# Binder variants against a bacterial plasmid stabilization protein

Target, plasmid stabilization protein: MEIIFYSAAQDEIFNIYDTTDEKWGEKQADNYISGLYETVGLAAKRQKNWRKYGDLAEDAKRPIYFVSYKRHCIFFEVIEEENAIGVIGVFHEAMDIPARLLDAIVSLGREPRA

Starting binder, a 64-residue minibinder and the first baseline: NEILEQVRRLMERLQRQGRLDPEVELNRARGRLVRPRRAGASEEEIRAAERELEEVIRRLLAAQ

The predicted pose of the binder on its target:
Amino acid sequence: MEIIFYSAAQDEIFNIYDTTDEKWGEKQADNYISGLYETVGLAAKRQKNWRKYGDLAEDAKRPIYFVSYKRHCIFFEVIEEENAIGVIGVFHEAMDIPARLLDAIVSLGREPRA
Amino acid sequence: NEILEQVRRLMERLQRQGRLDPEVELNRARGRLVRPRRAGASEEEIRAAERELEEVIRRLLAAQ
Repeated sequence: MEIIFYSAAQDEIFNIYDTTDEKWGEKQADNYISGLYETVGLAAKRQKNWRKYGDLAEDAKRPIYFVSYKRHCIFFEVIEEENAIGVIGVFHEAMDIPARLLDAIVSLGREPRA
Repeated sequence: NEILEQVRRLMERLQRQGRLDPEVELNRARGRLVRPRRAGASEEEIRAAERELEEVIRRLLAAQ
């Protein structure tokens, strides 16, 4: 499958890079983001490790799946017409993930498709 | 912020091509611009970081 990052997910990835760089330096930030992108790439190739996220209201138009990388959870949907996964959000495990994910899904209703 | 808009468009293009390796390089170059801006670095330092980001963008576009 191809990979599409929605704009909010792109910003979240940069924020992870920026925060990691500020705390531990560029080498650690490069390594963390490289592993994050590799994990997304594997998810696009192999559905075996997908976990279904089941706590959403009926407002979700498509099933939402996730995979984990270190301290982050990567949430995505399947975009069948594009033969792609669409990365909805990337959230630290300590966050209020249900609230953050709901906000991200609501935001998608206002974003033009890329 | 025109250069950051160029970065966003390039990332979208690379994602459509299934190219994720260049995105680490783009995030690093973006960070090298954002960090000195946040710290109030000299105009010369900021312009140098902008030139570096522009070169990364140019190189990645030429590789298409």

The structures and binding outcomes below are all computed by models, not measured, so experiments may show something different.

## p.Leu20Phe/p.Asn27Gly

The variant p.Leu20Phe/p.Asn27Gly is predicted to bind far more weakly than the starting design, which remains the baseline. Both positions are on the binder's second helix. In the baseline, Leu20 lies against target Ile3 and Tyr37, while Asn27 touches target Tyr17 and hydrogen-bonds to target Tyr37. The variant has no reliably modelled bound arrangement, so its new contacts cannot be read. Glycine has no side chain to replace those of asparagine, which may contribute, but the two mutations are not separated here.

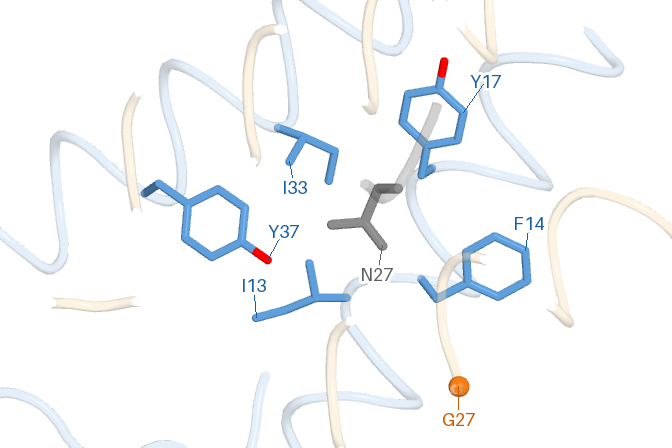
Close-up of p.Asn27Gly, with the variant laid onto the earlier design's pose: the old side chain is gray, the new one orange, and target residues Ile13, Phe14, Tyr17, Ile33 and Tyr37 are blue. Here and below, any dashes link polar atoms that lie close in one sampled model; the text goes by what most predictions agree on, which may be fewer bonds.

## p.Asn27Thr

The mutation p.Asn27Thr, on helix 2, brings a large predicted gain and becomes the new baseline. Thr27 keeps the contact with target Tyr17 and the hydrogen bond to target Tyr37, and adds a contact with target Phe14. A likely reason is that threonine offers a methyl group to the aromatic rings while keeping a polar group. Other changes accompany it: binder Arg30 now forms a salt bridge with target Asp18, and Arg38 forms one with target Asp21, while Val24 loses its contacts with target Asp30 and Ile33.

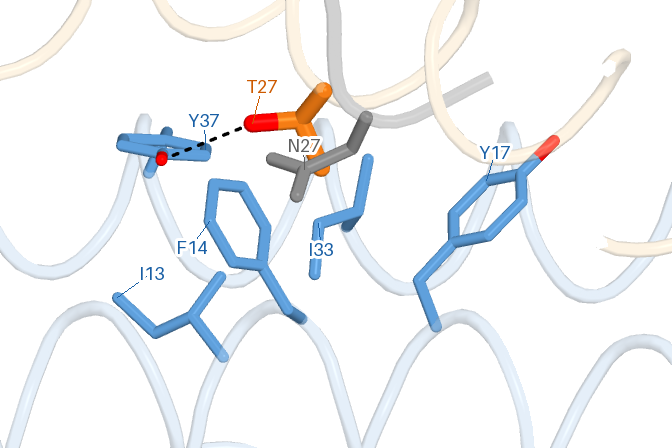
Close-up of p.Asn27Thr with target residues Ile13, Phe14, Tyr17, Ile33 and Tyr37.

## p.Arg30Lys/p.Val34Thr

The variant p.Arg30Lys/p.Val34Thr is a far poorer predicted binder, and the baseline stays in place. Arg30, on helix 2, lies against target Phe14 and forms a salt bridge with target Asp18; Lys30 is modelled doing both. Val34, one helical turn further along, has only a marginal contact with Asp18, and Thr34 makes a fuller one. On paper nothing is lost, so the contacts do not explain the drop, and neither mutation can be singled out.

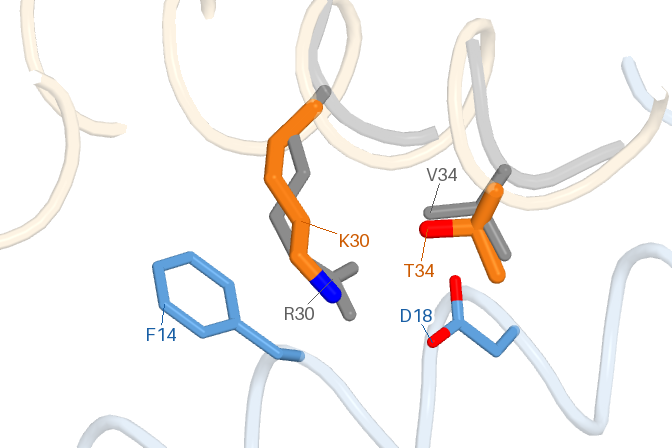
Close-up of p.Arg30Lys/p.Val34Thr with target residues Phe14 and Asp18.

## p.Glu23Gln

With p.Glu23Gln, near the start of helix 2, the design is predicted to bind more tightly, and the mutation is carried forward. Glu23 rests against target Tyr37, and Gln23 does the same, so the listed contact is unchanged. What differs is charge. The target surface under this helix is rich in acids, including Asp18, Asp21, Glu26 and Asp30, so removing a negative charge from the binder probably eases repulsion while preserving the side chain's length.

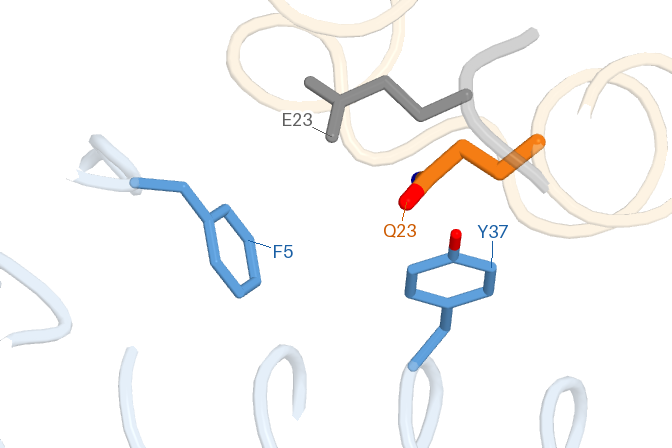
Close-up of p.Glu23Gln with target residues Phe5 and Tyr37.

## p.Gly31Ser

The mutation p.Gly31Ser, midway along helix 2, leaves predicted binding about the same, and the baseline is kept. Gly31 only grazes target Tyr17 and Asp18. Ser31 makes a fuller contact with Tyr17 and a hydrogen bond to Asp18. Elsewhere, binder Met11 gains a contact with target Tyr37, while Thr27 loses one with target Ile33. The new polar contact seems to bring no net benefit, perhaps because gains and losses offset each other.

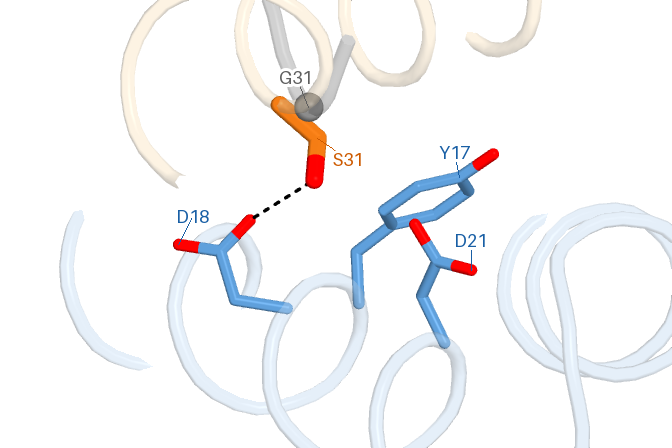
Close-up of p.Gly31Ser with target residues Tyr17, Asp18 and Asp21.

## p.Arg8Leu/p.Arg30Trp

The variant p.Arg8Leu/p.Arg30Trp shows a large predicted loss and is not adopted. On helix 1, Arg8 forms a salt bridge with target Asp11; Leu8 touches target Gln10 instead. On helix 2, Arg30 pairs with target Asp18 while lying against target Phe14; Trp30 keeps only the Phe14 contact. Binder Arg35 also loses its salt bridge with target Glu26. The loss of positive charge opposite acids plausibly matters, though the shares of the two mutations remain unknown.

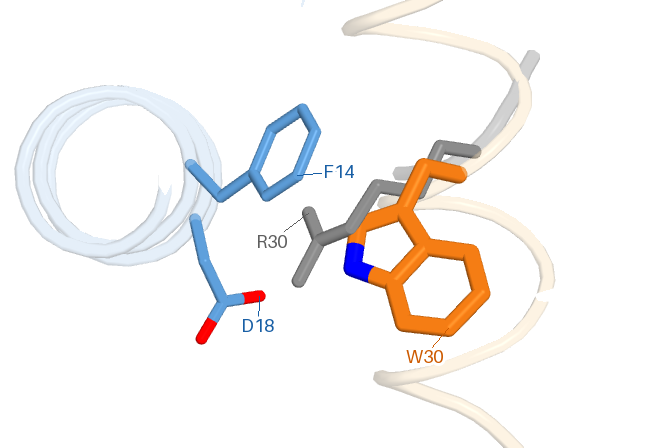
Close-up of p.Arg30Trp with target residues Phe14 and Asp18.

## p.Arg16Leu

The mutation p.Arg16Leu, near the end of helix 1, is predicted to weaken binding greatly, so Arg16 stays. This arginine forms a salt bridge with target Glu2 and lies against target Ile4. Leu16 has only a faint contact with Glu2. The hydrogen bonds from binder Gln15 to target Gln10 and from Thr27 to target Tyr37 also disappear, despite a new salt bridge between binder Arg30 and target Asp11. An uncharged leucine cannot pair with Glu2, which probably accounts for part of the loss.

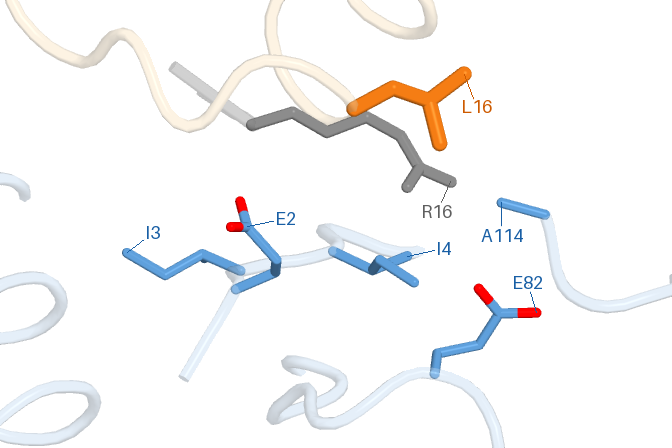
Close-up of p.Arg16Leu with target residues Glu2, Ile3, Ile4, Glu82 and Ala114.

## p.Leu20Lys

The mutation p.Leu20Lys, at the start of helix 2, makes almost no difference to predicted binding, and the baseline keeps its leucine. Leu20 rests against target Ser34 and Tyr37. Lys20 has only slight contact with those two and with target Glu38. Since weaker contact costs so little, this position probably contributes modestly in the present baseline.

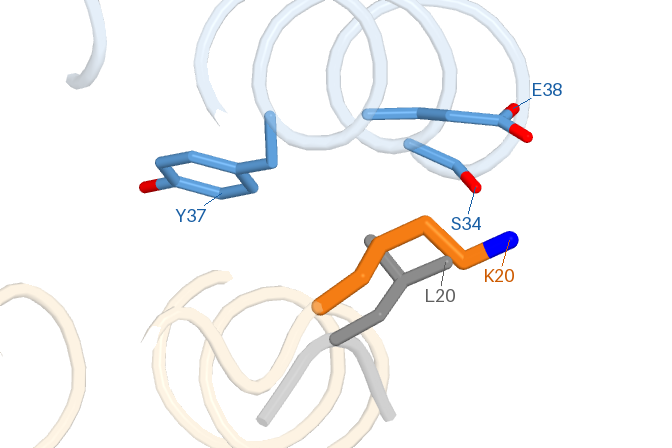
Close-up of p.Leu20Lys with target residues Ser34, Tyr37 and Glu38.

## p.Arg30Asp

The single mutation p.Arg30Asp, on helix 2, is predicted to bind far more weakly, and Arg30 is retained. Asp30 still touches target Phe14, but the salt bridge with target Asp18 is gone. The whole pose shifts too, and binder Arg35 loses its salt bridge with target Glu26. Placing a negative charge where a positive one faced an aspartate likely turns attraction into repulsion.

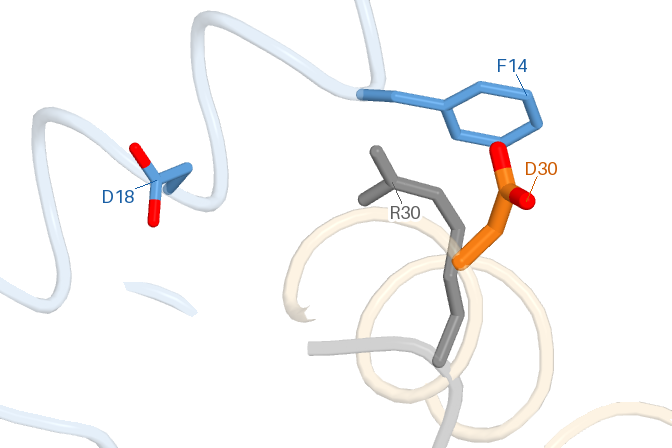
Close-up of p.Arg30Asp with target residues Phe14 and Asp18.

## p.Val24Pro

The mutation p.Val24Pro, in the first half of helix 2, makes a much poorer predicted binder, leaving the baseline unchanged. Val24 sits against target Ile33 and Ser34; Pro24 contacts target Tyr37 instead. Binder Arg28 loses its salt bridge with target Asp30, and Gln15 its hydrogen bond to target Gln10. Proline cannot supply the backbone hydrogen bond that an ordinary helical residue can, so a disturbed helix is a reasonable suspect.

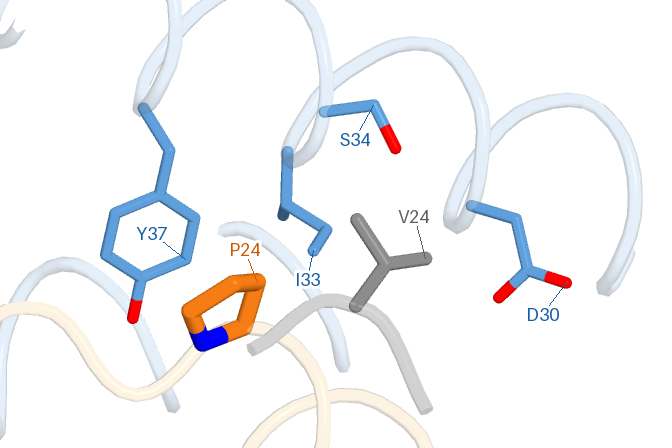
Close-up of p.Val24Pro with target residues Asp30, Ile33, Ser34 and Tyr37.

## p.Leu20Gln

The mutation p.Leu20Gln returns to the start of helix 2 and is predicted to bind about as well as the baseline, which is kept. Leu20 contacts target Ser34 and Tyr37; Gln20 contacts Tyr37 and target Glu38. Like lysine here, glutamine is polar and reaches the same neighborhood, which suggests that a greasy side chain is not essential at this position.

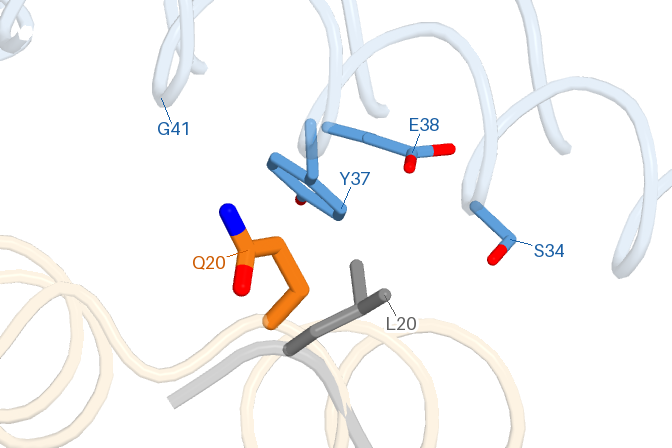
Close-up of p.Leu20Gln with target residues Ser34, Tyr37, Glu38 and Gly41.

## p.Arg35Asp

The mutation p.Arg35Asp, in the later part of helix 2, causes a large predicted loss, and Arg35 remains. In the baseline this arginine forms salt bridges with two target acids, Asp21 and Glu26. The variant has no trustworthy modelled pose, so Asp35's contacts cannot be described. An aspartate facing that acidic pair would be expected to repel it.

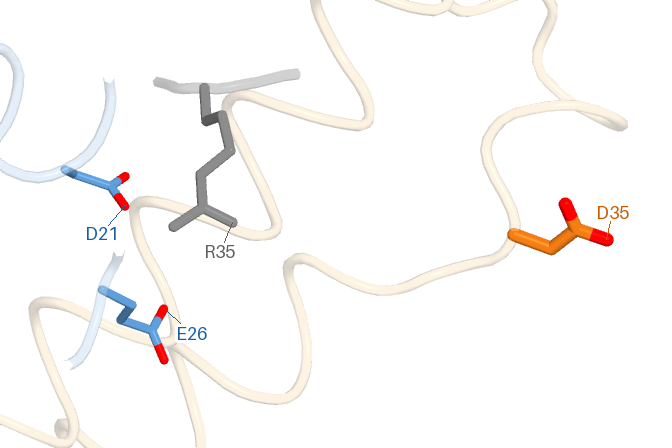
Close-up of p.Arg35Asp, with the variant laid onto the earlier design's pose, and target residues Asp21 and Glu26.

## p.Gln23Asn

The mutation p.Gln23Asn, near the start of helix 2, is predicted to bind more weakly, so Gln23 is kept. Both side chains lie against target Tyr37. Around them, binder Gln15 exchanges its hydrogen bond to target Gln10 for one to the backbone of target Phe5, and Leu20 gains a contact with target Val40. Asparagine has the same amide group on a shorter side chain, so reach may be what it lacks.

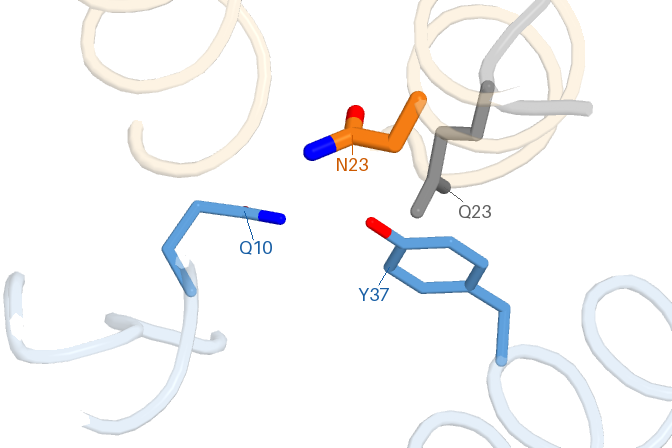
Close-up of p.Gln23Asn with target residues Gln10 and Tyr37.

## p.Met11Leu/p.Gln23Asn

The variant p.Met11Leu/p.Gln23Asn is also a poorer predicted binder than the baseline, which stands. Met11, on helix 1, lies against target Phe14; Leu11 touches both Phe14 and target Gln10. Asn23 again rests against target Tyr37, and binder Gln15 again loses its hydrogen bond to Gln10. Because p.Gln23Asn alone already weakens predicted binding, the leucine shows no clear rescue, but its own effect is not isolated.

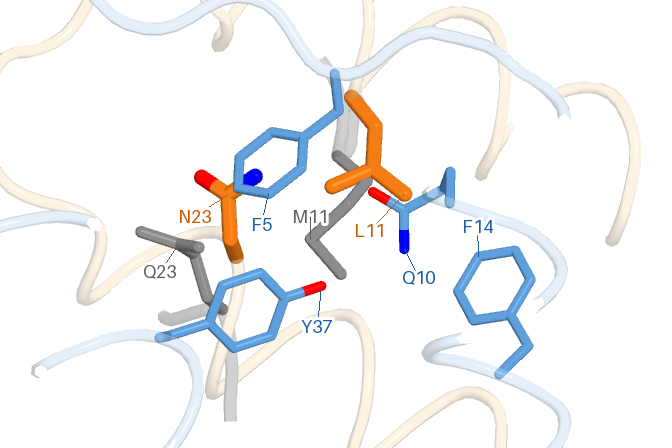
Close-up of p.Met11Leu/p.Gln23Asn with target residues Phe5, Gln10, Phe14 and Tyr37.

## p.Arg35Phe

The mutation p.Arg35Phe, on helix 2, is predicted to bind far more weakly, and the baseline keeps its arginine. Phe35 still touches target Asp21, but both salt bridges, to Asp21 and to target Glu26, are gone. A bulky aromatic ring carries no charge to satisfy two acids, which is the likely problem.

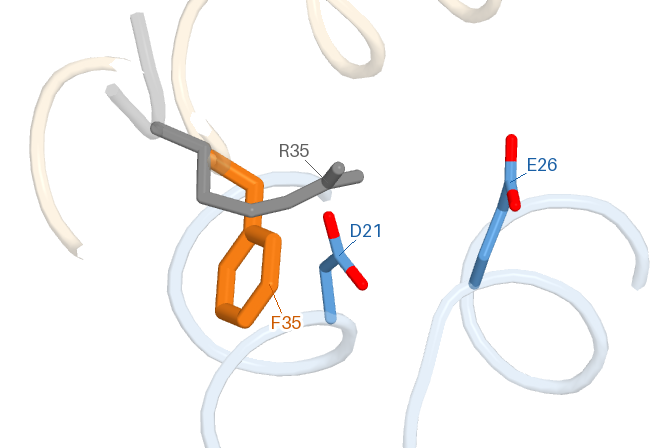
Close-up of p.Arg35Phe with target residues Asp21 and Glu26.

## p.Gln15Tyr/p.Arg28Met

The variant p.Gln15Tyr/p.Arg28Met is predicted to bind more tightly, and both mutations enter the baseline. On helix 1, Gln15 touches target Phe5 and hydrogen-bonds to target Gln10. Tyr15 reaches target Phe5, Tyr6, Ser7, Ala9 and Gln10; its side chain hydrogen-bonds to the backbone of Gln10, and its backbone pairs with that of Phe5. On helix 2, Arg28 gives up a salt bridge with target Asp30, while Met28 lies against Asp30 and target Ile33. The broad contact of the tyrosine ring may help, but the mutations are not tested apart.

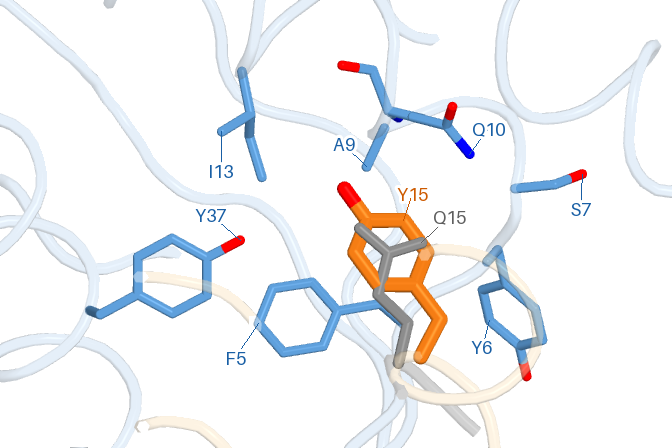
Close-up of p.Gln15Tyr, with the old binder laid onto the new pose, and target residues Phe5, Tyr6, Ser7, Ala9, Gln10, Ile13 and Tyr37.

## The final design

This last variant is the overall best. It carries p.Gln15Tyr/p.Glu23Gln/p.Asn27Thr/p.Arg28Met and is predicted to bind far more tightly than the starting design.

Final binder: NEILEQVRRLMERLYRQGRLDPQVELTMARGRLVRPRRAGASEEEIRAAERELEEVIRRLLAAQ

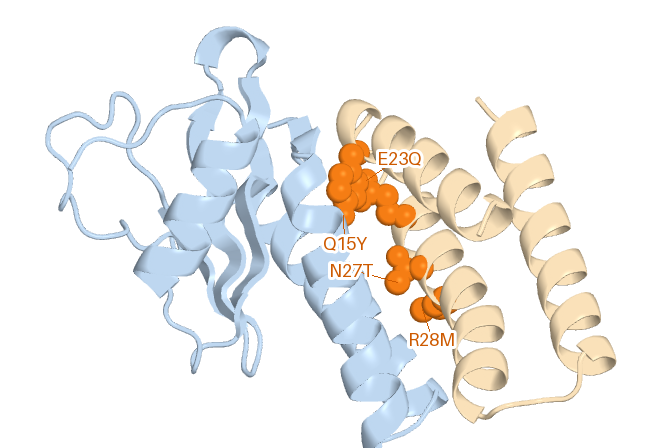
The whole final complex, with the target in pale blue, the binder in pale orange, and the side chains that differ from the start as orange spheres.

## What this target wants from a binder

The predictions favor positive charge opposite the target's acids. Arg35, facing Asp21 and Glu26, tolerates neither aspartate nor phenylalanine. Arg30, facing Asp18, does not tolerate aspartate; lysine and tryptophan also fail there, but only alongside second mutations. Arg16, facing Glu2, is not replaceable by leucine.

Around Phe14, Tyr17 and Tyr37, the predictions favor compact or neutral polar side chains: threonine at 27 over asparagine, and glutamine at 23 over both glutamate and the shorter asparagine. Tyrosine at 15, against the Phe5 to Gln10 stretch, and methionine at 28, near Ile33, are favored as a pair, with their separate merits unresolved.

Position 20 accepts leucine, lysine or glutamine with little change, and serine at 31 is neutral. The predictions advise against acids at 30 and 35 and proline at 24. They also warn that preserved contacts do not guarantee preserved binding, as p.Arg30Lys/p.Val34Thr shows.